Client: The target is a Fido domain-containing protein, with this sequence: MTVFYLTAEEVLTIADHACDDMQVAVRDIGLLESAVARPAASMFGEEAYADLFDKAAALMQSLAVNHPFLDGNKRTAWLSTMVFLRINGIELRPDIDAAEHLIISVATGDVEEIKVIAEGLRRLR

The starting minibinder is: MTEEERKEAIKSLLFWVVFFDLDDDDDDEDFREEFRAIVDDLADYLFENEPPFSDDSDDAVVFVDSDGNEYVVSAKLVRFFLFLYRLFEQR

A model of the two together, with the target as the first chain:
Amino acid sequence: MTVFYLTAEEVLTIADHACDDMQVAVRDIGLLESAVARPAASMFGEEAYADLFDKAAALMQSLAVNHPFLDGNKRTAWLSTMVFLRINGIELRPDIDAAEHLIISVATGDVEEIKVIAEGLRRLR
Amino acid sequence: MTEEERKEAIKSLLFWVVFFDLDDDDDDEDFREEFRAIVDDLADYLFENEPPFSDDSDDAVVFVDSDGNEYVVSAKLVRFFLFLYRLFEQR
């Protein structure tokens, strides 16, 4: 199965629209590129994140924690994760409070392990 | 992905782009339902019709639903629909 990945340009587009009347400002383009590349990362010829939810968790964590934007990093991280899963055929159906709790927990570092974040995303199916 | 599934994916994501606000304490259930209906109608219109403007327009777009109700939506939301449409076109 071929996994579809988001590009930095696509994540930037999501951020720009996710912030409504605020212009998104990239704080560090290198951090944005690094976050976007993480889901497809490999080590020793093997994918670091083979499972689709592990890939989504890596994307979400990197955007939320690395803060590539001046503002809107949490909202962008969540929306990018939803888009990534949806283009790969997976729909999340959370209530707003559940989505908020998960992304805030990741952004604050209360949840750090990729497998735990991925399981949190799985429970929002 | 079927065309029906693609349409539903785009509608769902458009809703989340506008609705998901981590700092908004003023969420209103009636507003959510009204806005969802507007997003659904806009998406159905755009699936059947070419947008009347370019990607770099800042103007608001007015469309009329089948009941004759007029809606004013930001060109930004229409551009995000086009972004999602192109994104899913290759999937």

Consultant: Every structure and binding outcome here is predicted from models of the two proteins together, not measured.

Client: What do W16E and F20Q do in the binder's first helix?

Consultant: Predicted affinity falls, so the starting sequence remains the working design. W16 lies against target W78, M82, P94 and I96, whereas glutamate reaches only M82. Glutamine at binder position 20 keeps target R75 but loses W78 and I96. Polar side chains probably cover this largely hydrophobic patch poorly, though the two effects cannot be separated.

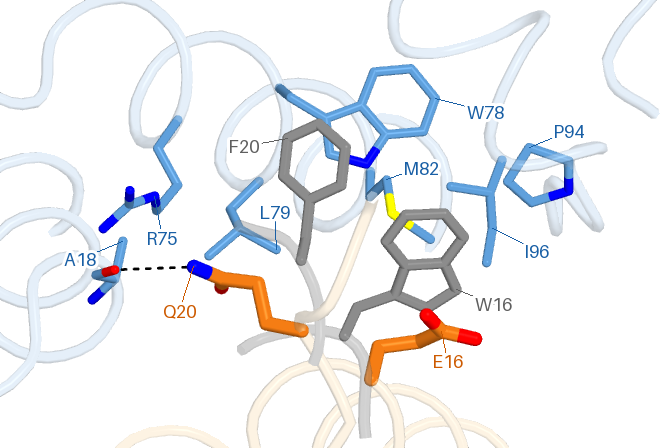
Binder mutations W16E and F20Q, with old side chains in gray and new in orange, beside target R75, W78, M82, P94 and I96 in blue. Only one of the repeated predictions is pictured each time, with dashes for its possible hydrogen bonds; some don't hold up in repeat predictions, and the text doesn't count them.

Client: What about A9V with K76A?

Consultant: This pair lowers predicted affinity and is dropped. Binder A9 rests on target R86, while K76, in the third helix, hydrogen-bonds with target D16 and H17. The variant has no reliable modeled placement, so its contacts cannot tell us which mutation matters.

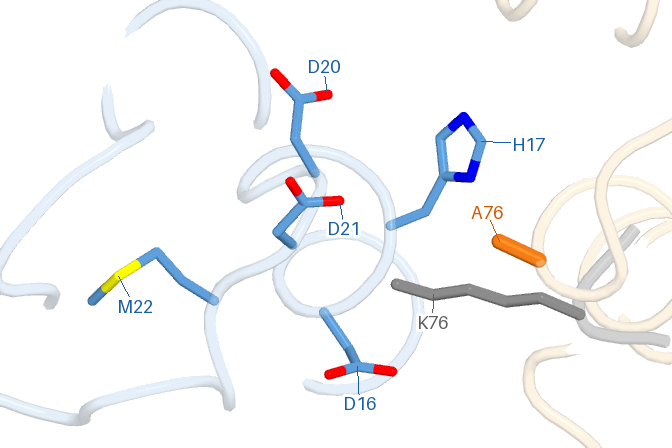
Binder K76A near target D16, H17 and D20.

Client: And F83N alone?

Consultant: Predicted affinity falls sharply, so F83 stays. From the binder's third helix, its ring covers target E10, T13 and I14. The variant's position is uncertain, but a small, polar asparagine is probably a poor substitute for that broad packing surface.

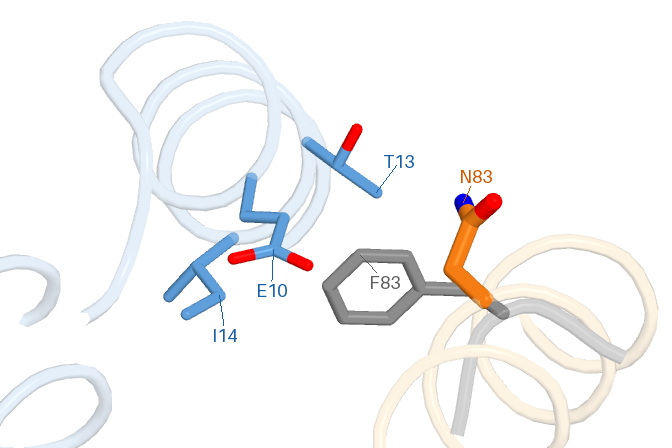
Binder F83N beside target E10, T13 and I14.

Client: How do D23E and D26R fare?

Consultant: Predicted affinity rises, and this variant becomes the working design. Neither aspartate has a stable target partner, nor does the new E23. R26, however, reaches from a binder loop to touch target I96 and form a salt bridge with E100. That charge pairing is a plausible explanation, although the mutations arrive together.

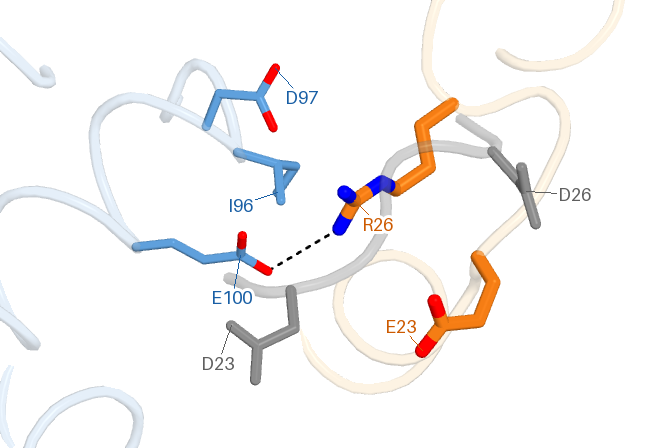
Binder D23E and D26R near target I96, D97 and E100, with the old binder overlaid on the new pose.

Client: What happens with A9W and L13S?

Consultant: They reduce predicted affinity, and neither is kept. In the first helix, W9 retains target R86, adds a backbone hydrogen bond to it and reaches G89. S13 also bonds to R86, but gives up leucine's packing against target M82, V83 and R86. The new bonds may not repay the lost hydrophobic contact, or the bulky tryptophan may carry its own cost.

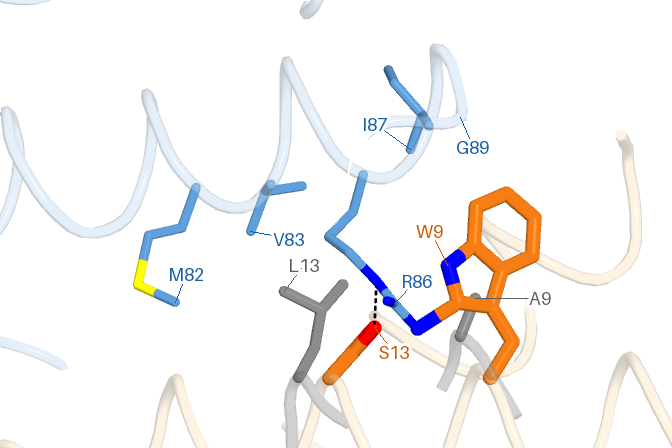
Binder A9W and L13S with target M82, V83, R86 and G89.

Client: And L13Q with R26K?

Consultant: Predicted affinity is about level, so the working design stands. The binder shifts, and Q13 keeps target V83 while hydrogen-bonding to the backbone of L79. K26 loses target I96 but preserves the salt bridge to E100. Either positive side chain seems adequate there, and position 13 can evidently accept some polarity.

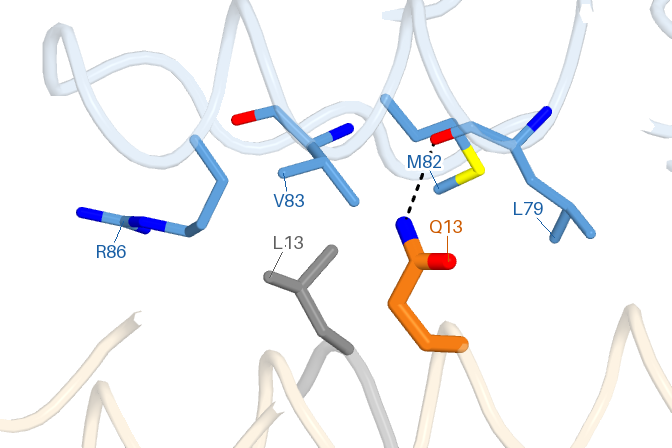
Binder L13Q among target L79, M82, V83 and R86.

Client: What does S12E do?

Consultant: It brings predicted affinity down, so serine stays. This first-helix residue hydrogen-bonds to target E91, while glutamate only grazes target M82, R86, L92 and P94. Replacing a small hydrogen-bond donor with a negative charge near E91 is probably unfavorable.

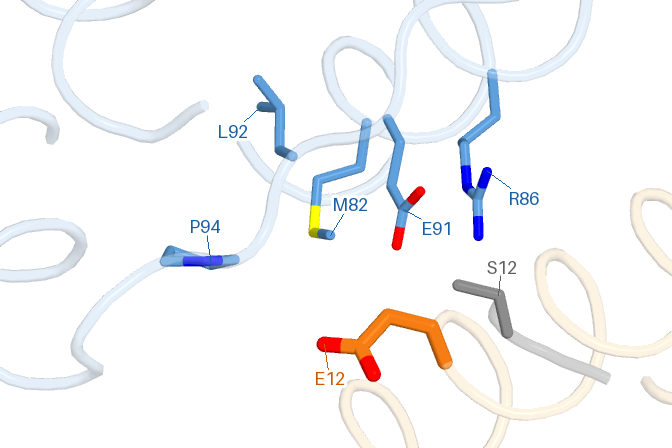
Binder S12E near target M82, R86, E91, L92 and P94.

Client: How about W16Y and F88V?

Consultant: There is a large fall in predicted affinity, and both are discarded. Tyrosine keeps W16's contacts with target M82, R93 and P94 but misses I96. In the third helix, valine loses F88's hold on target R86 and I87. Both side chains shrink, and either loss of packing could contribute.

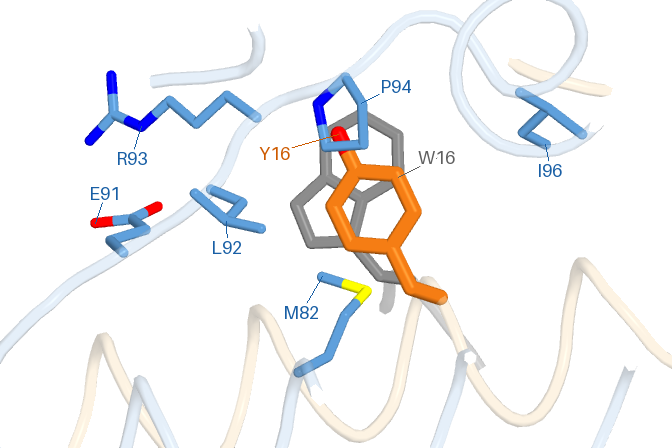
Binder W16Y beside target M82, R93, P94 and I96.

Client: And D21E with F88P?

Consultant: Predicted affinity falls steeply, leaving the working design unchanged. Binder D21 has a salt bridge to target R75, but in the shifted complex E21 sits by the negatively charged target D20. P88 loses target I87 and only brushes R86, and proline may also disturb the helix. Both variants lacking F88 fare badly, which suggests that the ring matters without isolating its effect.

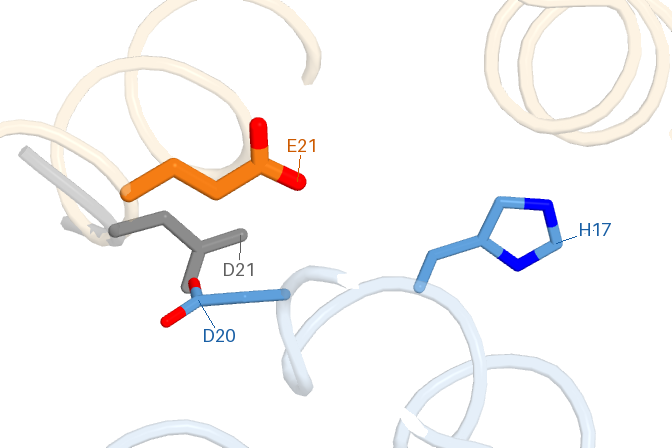
Binder D21E near target H17 and D20, with the old binder overlaid on the new pose.

Client: What does F20W give?

Consultant: Little change in predicted affinity, so F20 remains. Phenylalanine contacts target W78 and I96, while tryptophan contacts R75 and W78, and binder F19 picks up I96. Either aromatic ring appears to suit this surface.

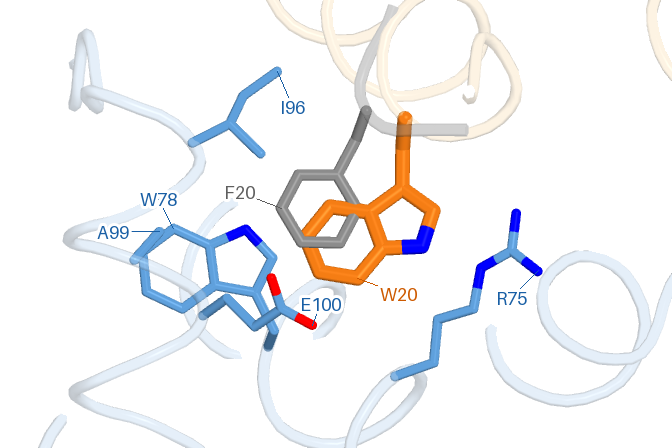
Binder F20W with target R75, W78 and I96.

Client: What about R26Y and F83W?

Consultant: Predicted affinity falls, and the pair is set aside. Y26 loses arginine's contact with target I96 and its salt bridge to E100. W83 still covers target E10, T13 and I14, as phenylalanine does. The missing charge is the likelier cause, though the larger ring could also fit less well.

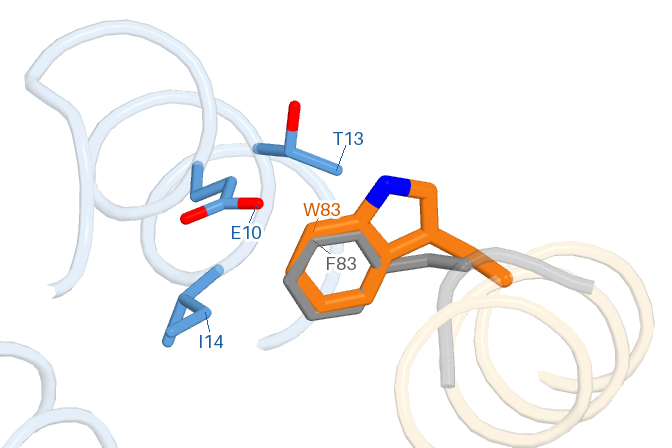
Binder F83W against target E10, T13 and I14.

Client: And F35L with Y71R?

Consultant: These raise predicted affinity, and both join the working design. Position 35 is in the binder's second helix and 71 in its second strand, and neither has a lasting target contact before or after. Binder F19 gains target I96, but the contacts do not clearly explain the improvement.

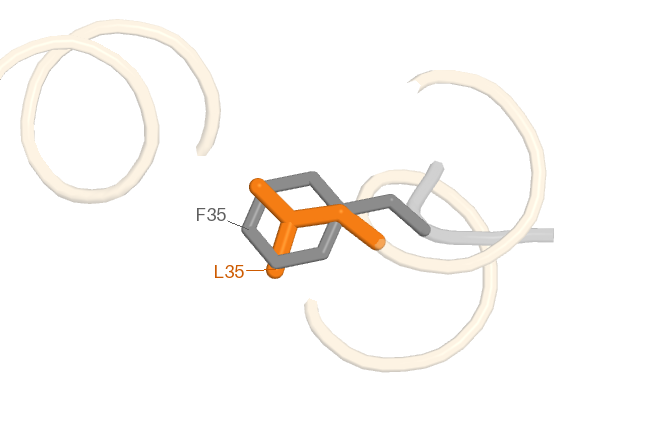
Binder F35L, with no target residue close enough to draw.

Client: How do K76S and R91N compare?

Consultant: Predicted affinity holds roughly steady, and neither is adopted. K76 bonds to the backbone of target H17 and D20, while serine bonds only to H17. At the binder's tip, N91 keeps target F4 but loses arginine's hydrogen bond to Y5 and salt bridge to E10. Those links seem dispensable, or are offset by changes such as binder W16's new bond to the backbone of target L92.

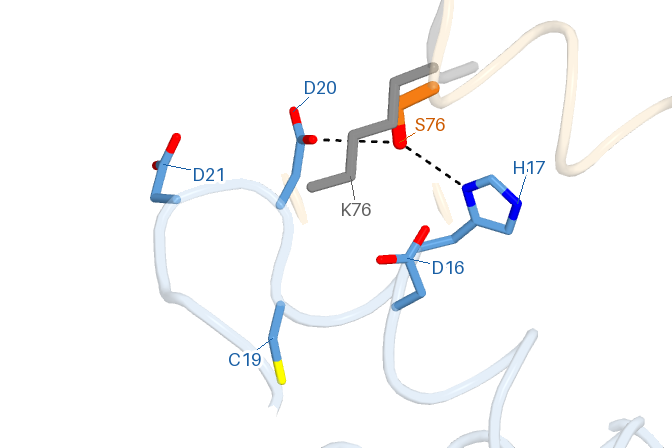
Binder K76S near target D16, H17 and D20.

Client: What of V17T and K76L?

Consultant: The variant roughly matches the working design in predicted affinity and is not carried forward. In the first helix, threonine touches target H17 just as the similarly shaped valine does. L76 lies against target H17 and D20 without lysine's hydrogen bonds, again suggesting that this position needs no positive charge.

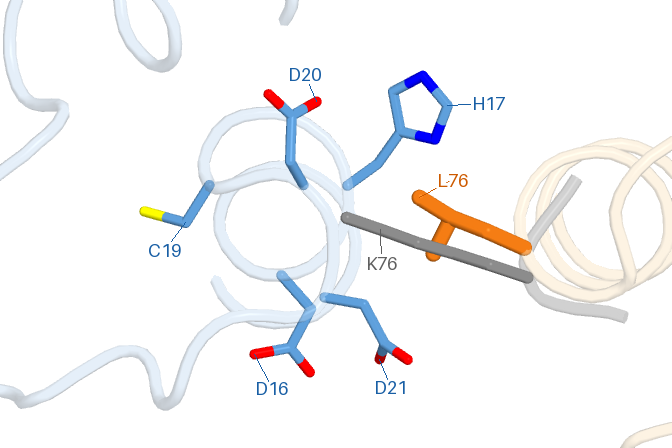
Binder K76L beside target D16, H17 and D20.

Client: What does R32E do?

Consultant: Predicted affinity rises, so E32 enters the working design. Arginine at this second-helix position has no consistent target contact, whereas glutamate touches target I96. Binder F15 also gains target P94 and I96, and W16 exchanges target R93 for W78, although V17 loses target H17 and F20 loses W78. The benefit may come from this rearranged packing, since E32 shows no salt bridge to the target.

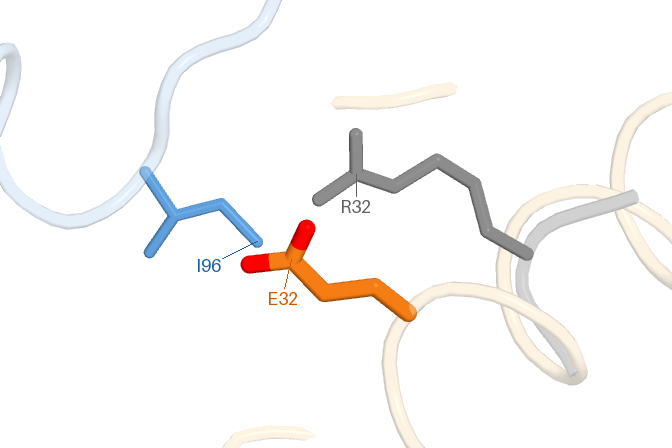
Binder R32E next to target I96.

Client: And R6V with F20W?

Consultant: Predicted affinity hardly moves, so both are left out. Binder position 6, in the first helix, has no stable target partner either way. W20 keeps F20's contacts with target A18, R75 and L79 and adds W78, while binder S12 loses a hydrogen bond to target R86. Once more, the larger ring brings no evident advantage.

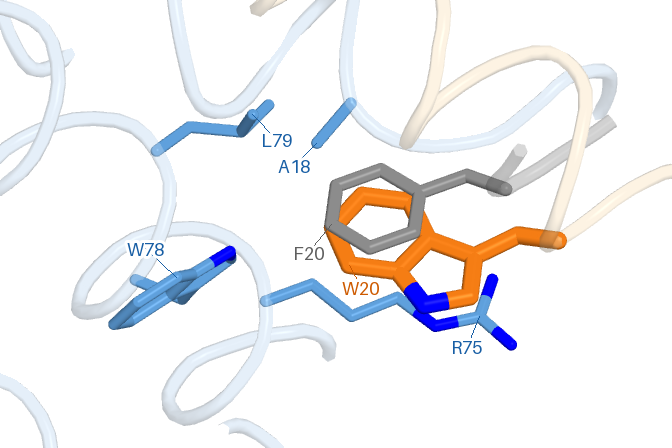
Binder F20W among target A18, R75, W78 and L79.

Client: Which design is best overall?

Consultant: The one carrying D23E, D26R, R32E, F35L and Y71R. Its predicted affinity is far above that of the start, and its interface is modeled with confidence. Its sequence is: MTEEERKEAIKSLLFWVVFFDLEDDRDDEDFEEELRAIVDDLADYLFENEPPFSDDSDDAVVFVDSDGNERVVSAKLVRFFLFLYRLFEQR

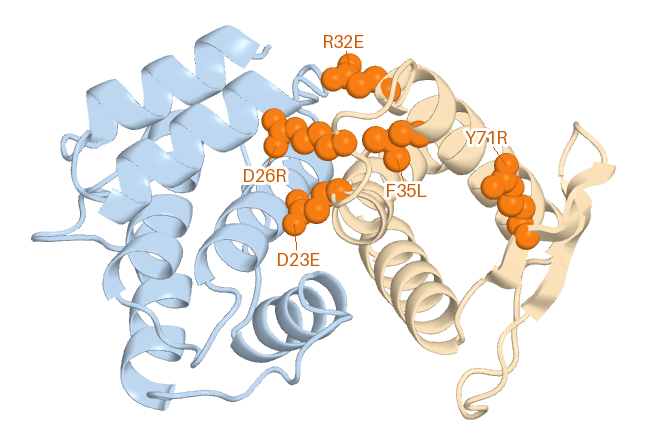
The whole final complex, with the target in pale blue, the binder in pale orange and side chains that differ from the start as orange spheres.

Client: So what does this target want from a binder?

Consultant: The predictions favor broad hydrophobic contact from two helices. On the first, binder W16 covers target W78, P94, I96 and A99, with F15 and F19 joining it around I96. Binder L13 meets target M82, V83 and R86, and position 20 takes phenylalanine or tryptophan against target R75. On the third helix, they favor F83 over target E10, T13 and I14, and F88 against R86 and I87.

Around that core, they favor a positive residue at binder position 26 facing target E100, serine over glutamate at 12, and glutamate over arginine at 32. Binder E23 pairs with target R75 in the final model, though its separate value is unknown, as is that of L35 and R71. Positions 76 and 91 appear more forgiving.

The predictions argue most directly against asparagine at 83 and glutamate at 12. Paired mutations also caution against shrinking W16 or F88, putting proline in the third helix, removing the positive charge at 26, or lengthening the acid at binder position 21 near target D20.